User: The target is a DUF3305 domain-containing protein from Oceanospirillum, and the binder is a 74-residue miniprotein.
Target sequence: MREQKQNNVRLLGIELSPLELRSGRWVLHEWQIDNLWPAPDPEPEEGHQELSKDGNPLTWLPLELHRDERSAYRFNLNSVVPHIFVLCDDTEDDEWLPMQITACQDLAASWLDGEQKVLEYPMPEALQCWIEAFITEHGELIEVKKKKRYAGDKADKRTANREKPSASEKTGDPL
Starting binder sequence: QNNRLSDEELLYYIRRFIARKERRPESIDNPEEFFEELQFELSFILSEEEVKIFFKRYYNEIIDFFKIFLKINQ

Structure prediction before any mutation:
């Protein structure tokens, strides 16, 4: 059996930009993922923070693949638009700080159930291929035990209920 | 190992990259820009040196992919 330690991790740069939402007289300050960056050579340290060329906060975090999450990766990859998910924390300055990144929709759903701040971004196709290779290398064990996950699976890109409107909820299946 | 994604897998990815319409930049009319876009995408999974080796090895195939890309965007 092969060990998958180093080959199951990719360091990614998560660039956030501010988002102002207007509702009547109220202005809400939120954040969005503006871009996702591949790691440069040499790679930054995990958790390193800097400013992008546009002056936006850029945080470097590891995307880790775990064998027990393969079914969640398969469900993600089978959606119309596969996504990555980023857990963010609040800072004292009302900025959001990316803390963790995952391709596992179940983990992202658990974060949302905990009322944490979760952002999503379309998964670059290179990462999709990488995750596909990971699943293939370790076999497809998921079909026997996960037929009826709660909520009828996560084929829809809407991950969890959010109280505020989300413009990113377009399902890819009108047909 | 995962850093050994086969050359066939990588060439297959490039075909998918070409077929994807929504994330394509504006008109690319020279191969140098096409290689830059492809390098950005491959850098998610390959080191800078690995991309250079791959581009040297498969230059002609990637140029053929660029020609397909031009047809799709005309």
How does the starting design sit?

Advisor: Every structure and every verdict here is computed by a structure prediction model, not measured. In the model, binder helix 2 carries much of the interface. Phe44 reaches target Leu12, Leu36, Trp37, Pro38, Pro124 and Leu127, with Phe40 beside it on Trp37 and Pro38. Ile45 meets target Ala126, Leu127 and Trp130, and its backbone hydrogen-bonds to Arg10. On helix 1, Tyr13 lies against target Glu125, Ala126 and Cys129. At the edges, the binder's N-terminal loop touches target Asn7 and Ala133, while binder Glu48 sits near target Asp41, a like charge.

User: Take p.Tyr12Ser/p.Tyr13Phe/p.Phe17Tyr, all on helix 1. What happens?

Advisor: This design is expected to be a stronger binder than the start, so it becomes the running best. Phe13 keeps Tyr13's contacts with target Glu125, Ala126 and Cys129, and Tyr17 rests more fully on Glu125 than Phe17 did. Residue 12 has no steady target contact before or after. Losing a hydroxyl at 13 may suit the nonpolar part of that patch, but the three swaps come together and none can be credited alone.

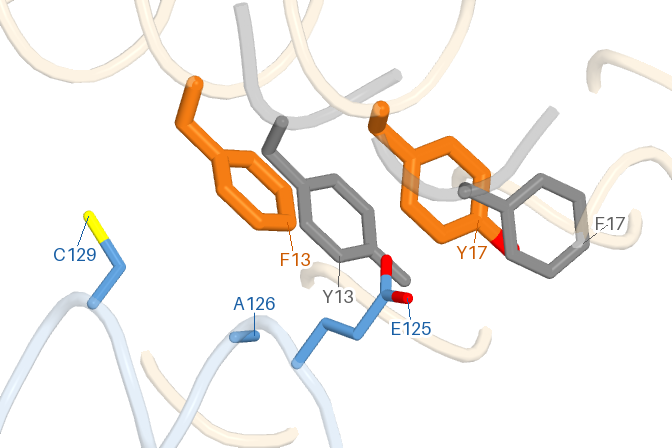
p.Tyr13Phe and p.Phe17Tyr near target Glu125, Ala126 and Cys129, with old side chains gray, new ones orange and the target blue. The close-ups each come from a single predicted structure, whose polar contacts are dashed; only those that persist from model to model count as bonds in the text.

User: Now p.Phe13Leu on helix 1, with p.Leu46Lys/p.Ser47Glu in the loop after helix 2?

Advisor: It is expected to be a much weaker binder, and the running best stays. The model settles on no reliable placement, so the new contacts can't be read. Phe13 had covered target Glu125, Ala126 and Cys129, whereas residues 46 and 47 had no steady contact. Leucine is nonpolar too, but smaller and not aromatic, which may matter; the loop charges could equally be to blame.

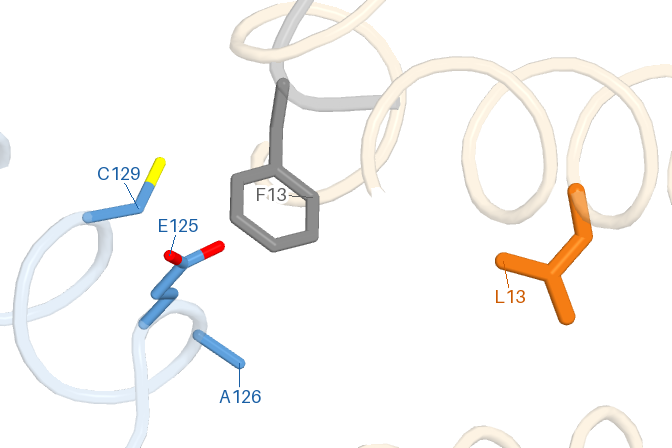
p.Phe13Leu laid onto the earlier design's pose, near target Glu125, Ala126 and Cys129.

User: What about p.Phe13Lys, with p.Glu48Asp/p.Glu50Gln on helix 3?

Advisor: A weaker binder is expected, so this design is not carried forward. Lys13 holds on to target Cys129 but loses Glu125 and Ala126. Asp48 remains lightly in touch with target Asp41, and Gln50 gains a faint contact with target Gln4. A likely reason is that a charged, flexible chain covers this patch less well than an aromatic ring, though the helix 3 swaps may contribute.

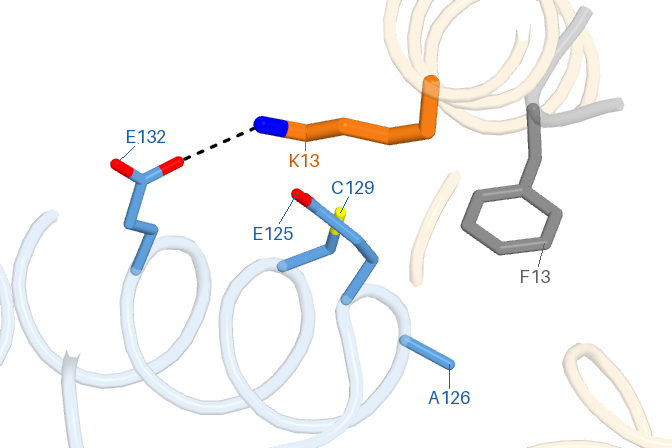
p.Phe13Lys near target Glu125, Ala126, Cys129 and Glu132.

User: And p.Asn3His in the N-terminal loop with p.Glu48Ile on helix 3?

Advisor: This one is expected to bind about as well as the running best, which stays in place. His3 leaves target Gln6 and Asn7 for Glu137, gaining a hydrogen bond there. Ile48 removes the like charge beside target Asp41 and keeps only a slight contact with it. The contacts don't explain why neither change shows up in the prediction.

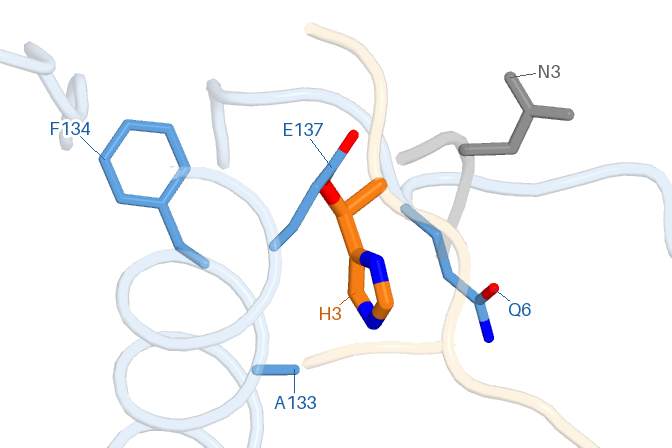
p.Asn3His near target Gln6, Ala133, Phe134 and Glu137, with the old binder laid onto the new pose.

User: Try p.Phe13Gln/p.Phe40Tyr/p.Phe44Met/p.Glu48Ser, which spans all three helices.

Advisor: The prediction drops sharply: this is expected to be a much weaker binder, and the running best holds. Gln13 keeps only target Cys129. Tyr40 gains a hydrogen bond to the backbone of Leu36 but loses Trp37, and Met44 loses Leu12 and Leu36. Ser48 does hydrogen-bond to target Asp41, while binder Glu41 loses its contact with Ala126. The new polar bonds probably don't repay the lost nonpolar contact, though no single swap can be blamed.

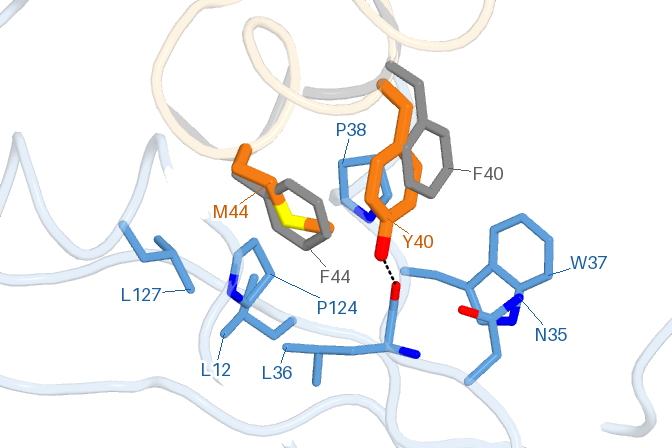
p.Phe40Tyr and p.Phe44Met near target Leu12, Asn35, Leu36, Trp37, Pro38, Pro124 and Leu127.

User: How about p.Asn2Pro in the N-terminal loop with p.Ser43Leu/p.Phe44Val on helix 2?

Advisor: Much weaker binding is expected, and the design is set aside. No dependable pose emerges, so only the old contacts are known: Asn2 lightly on target Asn7 and Glu137, Ser43 on Pro38, and Phe44 across its broad nonpolar pocket. Valine is far smaller than phenylalanine and may leave that pocket underfilled, but the other two swaps can't be ruled out.

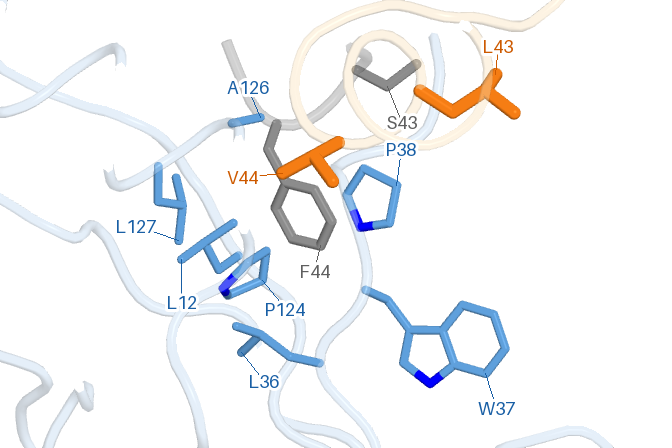
p.Ser43Leu and p.Phe44Val near target Leu12, Leu36, Trp37, Pro38, Pro124, Ala126 and Leu127.

User: Then p.Asn2Thr/p.Phe44Leu/p.Ile45Glu/p.Ser47Gln?

Advisor: Again a much weaker binder is expected, with no trustworthy pose, and the running best is unchanged. Ile45 had faced target Ala126, Leu127 and Trp130. Placing a negative charge against such nonpolar residues is a plausible cause, as is the smaller side chain at 44, but the swaps aren't separated.

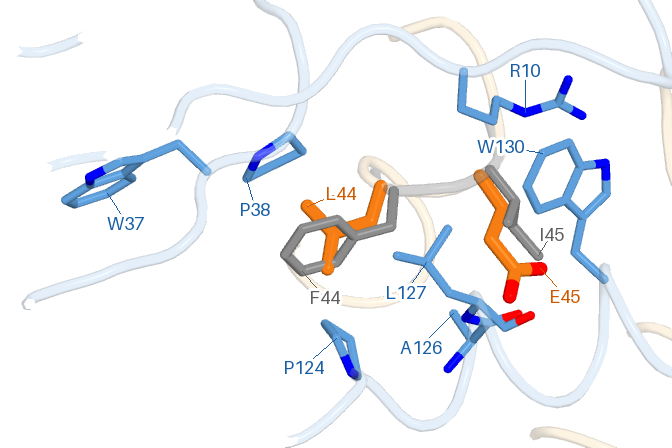
p.Phe44Leu and p.Ile45Glu laid onto the earlier design's pose, near target Arg10, Trp37, Pro38, Pro124, Ala126, Leu127 and Trp130.

User: Consider p.Asn3Gly/p.Arg4Gly in the N-terminal loop, p.Glu9Thr on helix 1 and p.Ser47Thr in the loop after helix 2.

Advisor: This design is expected to be a stronger binder and becomes the running best. Gly3 and Gly4 lie lightly near target Ala133 and Glu137, Thr9 grazes Cys129, and Thr47 grazes Lys5. Unchanged Leu5 now also meets target Trp130. Glycine's lack of a side chain may let the loop settle closer, but four swaps share the gain.

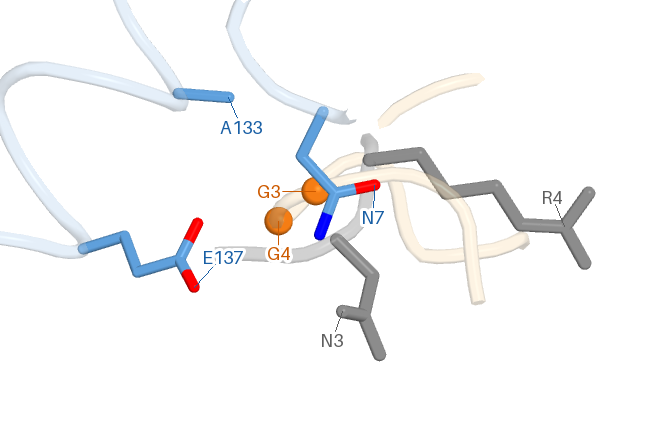
p.Asn3Gly and p.Arg4Gly near target Asn7, Ala133 and Glu137, with the old binder laid onto the new pose.

User: From there, p.Gly4Ala with p.Phe13Arg?

Advisor: It is expected to be a weaker binder, so the running best remains. Arg13 forms a salt bridge with target Glu125 and keeps Cys129, but gives up Ala126. Ala4 makes a fuller contact with target Ala133. The salt bridge probably doesn't make up for the lost aromatic surface, although Ala4 may also play a part.

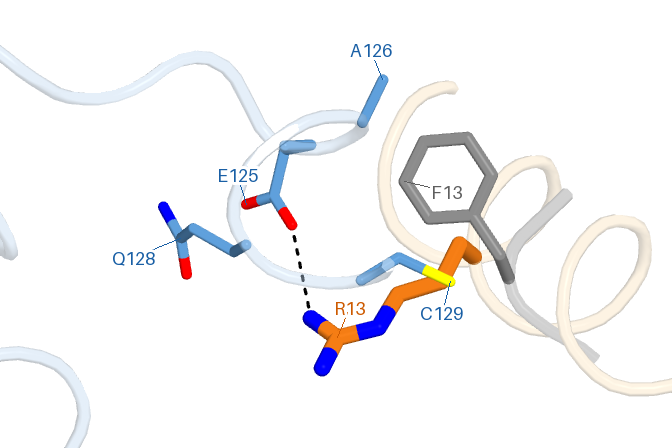
p.Phe13Arg near target Glu125, Ala126, Gln128 and Cys129.

User: And p.Phe40Arg/p.Ile45Thr, both on helix 2?

Advisor: A much weaker binder is expected, and neither swap is kept. Arg40 trades target Trp37 and Pro38 for a hydrogen bond to Asn35. Thr45 retains the backbone hydrogen bond to Arg10 but loses Leu127. The whole pose shifts, and binder Gly3 picks up a backbone hydrogen bond to Arg10. Both new side chains are more polar, which likely suits this greasy surface poorly.

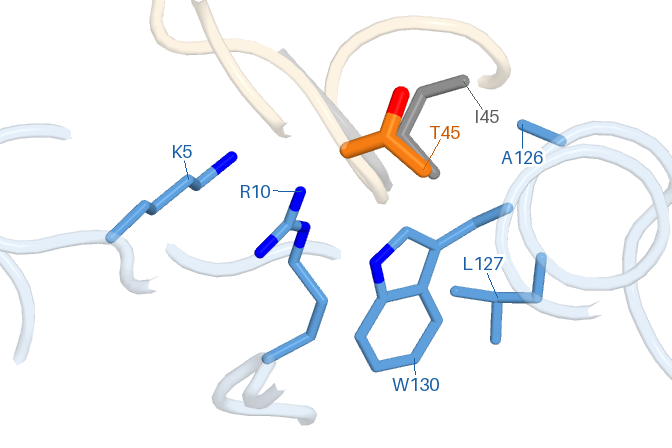
p.Ile45Thr near target Lys5, Arg10, Ala126, Leu127 and Trp130.

User: What does p.Gly3Phe/p.Phe40Met/p.Glu41Arg/p.Phe44Trp do?

Advisor: It is expected to be a much weaker binder, leaving the running best as it was. Trp44 keeps every contact of Phe44 and adds target Ala126, yet the pose shifts around it. Met40 has no steady target contact, Arg41 loses Glu41's hydrogen bond to the backbone of Glu125 and Ala126, and Tyr17 comes off Glu125. Tryptophan's extra bulk may disturb the fit, but the swaps can't be told apart.

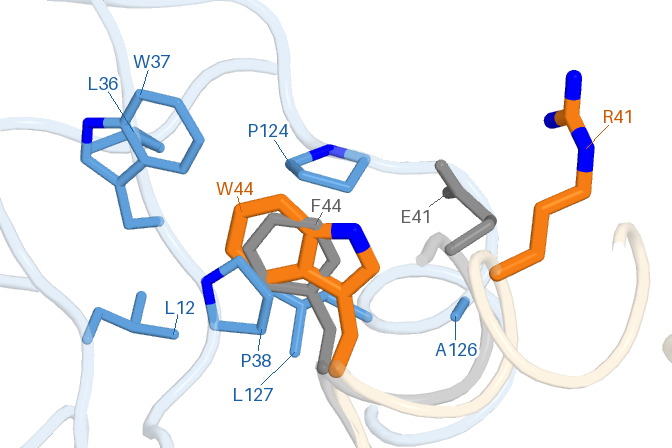
p.Glu41Arg and p.Phe44Trp near target Leu12, Leu36, Trp37, Pro38, Pro124, Ala126 and Leu127.

User: Next, p.Thr9Glu on helix 1 with p.Phe44Arg on helix 2?

Advisor: Expect a much weaker binder here; the running best is kept. The pose is too uncertain to read. Thr9 had only grazed target Cys129, while Phe44 filled the pocket around Trp37 and Leu127. A positive charge in that nonpolar setting is the likelier problem, though this pair doesn't prove it.

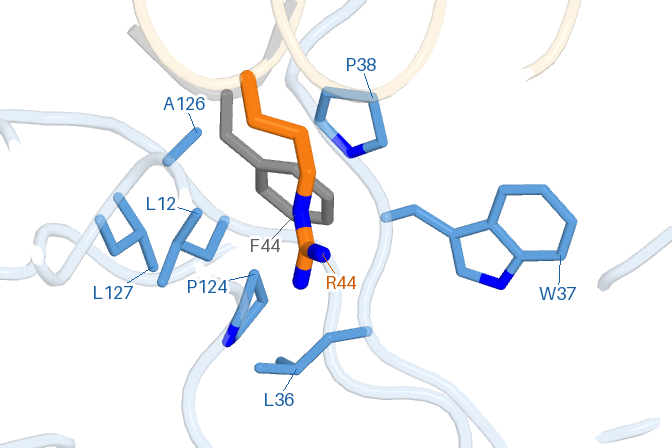
p.Phe44Arg laid onto the earlier design's pose, near target Leu12, Leu36, Trp37, Pro38, Pro124, Ala126 and Leu127.

User: And p.Tyr17Arg/p.Ile45Gln/p.Leu46Asp?

Advisor: This too is expected to be a much weaker binder, again without a reliable pose, and it is not adopted. Tyr17 had rested on target Glu125, Ile45 on Ala126, Leu127 and Trp130, and Leu46 lightly on Lys5. Opposite charges near Glu125 and Lys5 evidently don't rescue the design. Polar glutamine in place of Ile45 may be one cause.

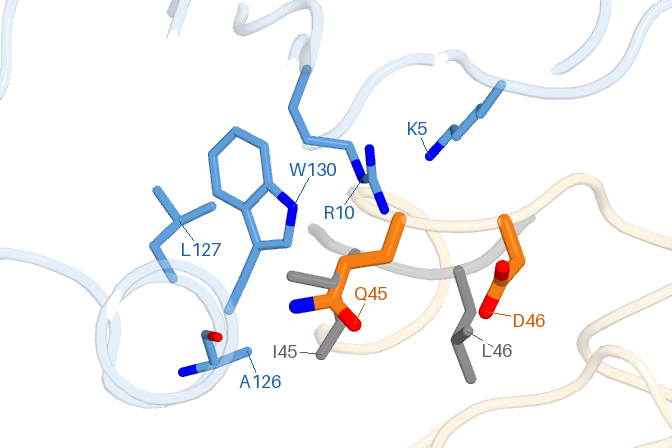
p.Ile45Gln and p.Leu46Asp laid onto the earlier design's pose, near target Lys5, Arg10, Ala126, Leu127 and Trp130.

User: Take p.Glu41Gln on helix 2 with p.Val51Ile/p.Glu61Gln on helix 3.

Advisor: Binding is expected to be level with the running best, which doesn't change. Gln41 keeps the side-chain hydrogen bond to the backbone of target Glu125 and Ala126, losing only some contact with Ala126. Residues 51 and 61 have no steady target contact either way. Glutamine is similar in size to glutamate and still polar, which fits the small effect.

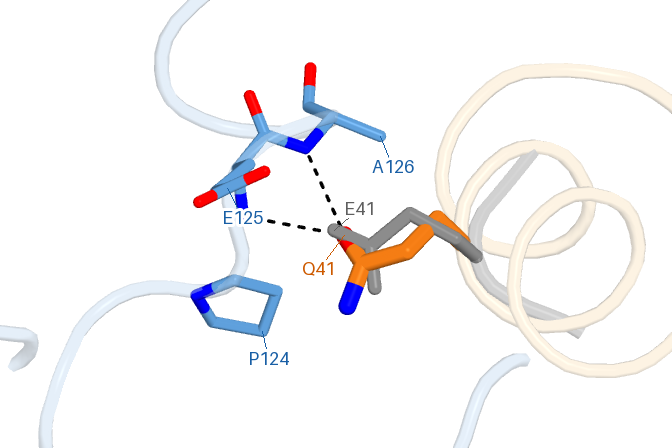
p.Glu41Gln, from the design that also carries p.Val51Ile and p.Glu61Gln, near target Pro124, Glu125 and Ala126.

User: And p.Glu41Gln with p.Ile28Pro, in the loop between helices 1 and 2?

Advisor: This design is expected to be a stronger binder and takes over as the running best. Gln41 again keeps its hydrogen bond, and unchanged Arg24 gains a salt bridge with target Glu125. Pro28 touches nothing on the target; its rigidity may steady the loop, but that is a guess, and the pair isn't separated.

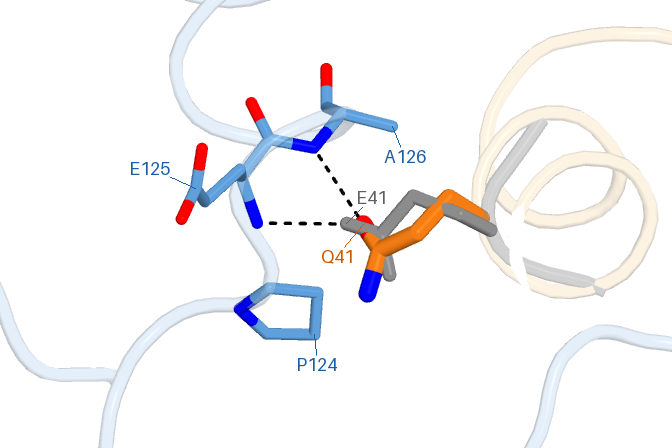
p.Glu41Gln, from the design that also carries p.Ile28Pro, near target Pro124, Glu125 and Ala126.

User: Which design is the overall best?

Advisor: It is this latest one, which combines the three sets of swaps carried forward and is expected to be a much stronger binder than the start.
Best design sequence: QNGGLSDETLLSFIRRYIARKERRPESPDNPEEFFEELQFQLSFILTEEEVKIFFKRYYNEIIDFFKIFLKINQ

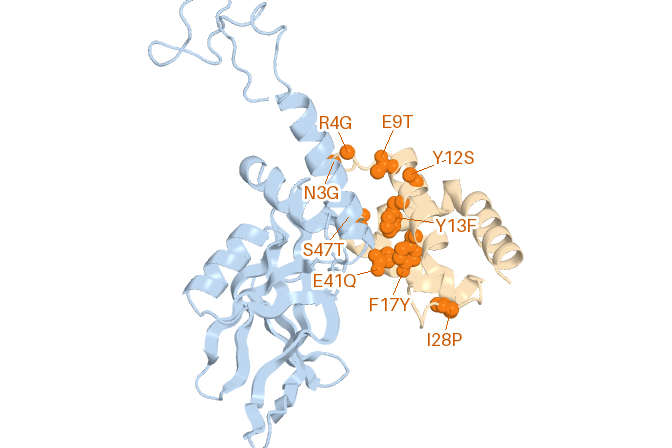
The whole final complex, with the target pale blue, the binder pale orange and side chains that differ from the start shown as orange spheres.

User: So what does this target want from a binder?

Advisor: The predictions favor a nonpolar helix 2 face. Position 44 favors phenylalanine in the pocket formed by target Leu12, Leu36, Trp37, Pro38, Pro124 and Leu127: designs with methionine, valine, leucine, arginine or tryptophan there all fall far behind. Phe40 belongs on Trp37 and Pro38, as designs with tyrosine, arginine or methionine do no better. Ile45 suits Ala126, Leu127 and Trp130, and the polar or charged replacements tried all accompany large losses. On helix 1, Phe13 is favored over leucine, lysine, glutamine and arginine, even when arginine pairs with Glu125. Those swaps always came with others, so each position's share remains uncertain.

Around this core, position 41 favors a side chain that can hydrogen-bond to the backbone of Glu125 and Ala126; glutamate and glutamine both do, while arginine loses it in a poor design. Tyr17 and Arg24 suit Glu125. Small residues at 3 and 4 appear in a stronger design, though their own effect is unproven. Position 48, near Asp41, gives no clear rule. Above all, the predictions advise against trading the nonpolar contacts of helices 1 and 2 for a new hydrogen bond or salt bridge.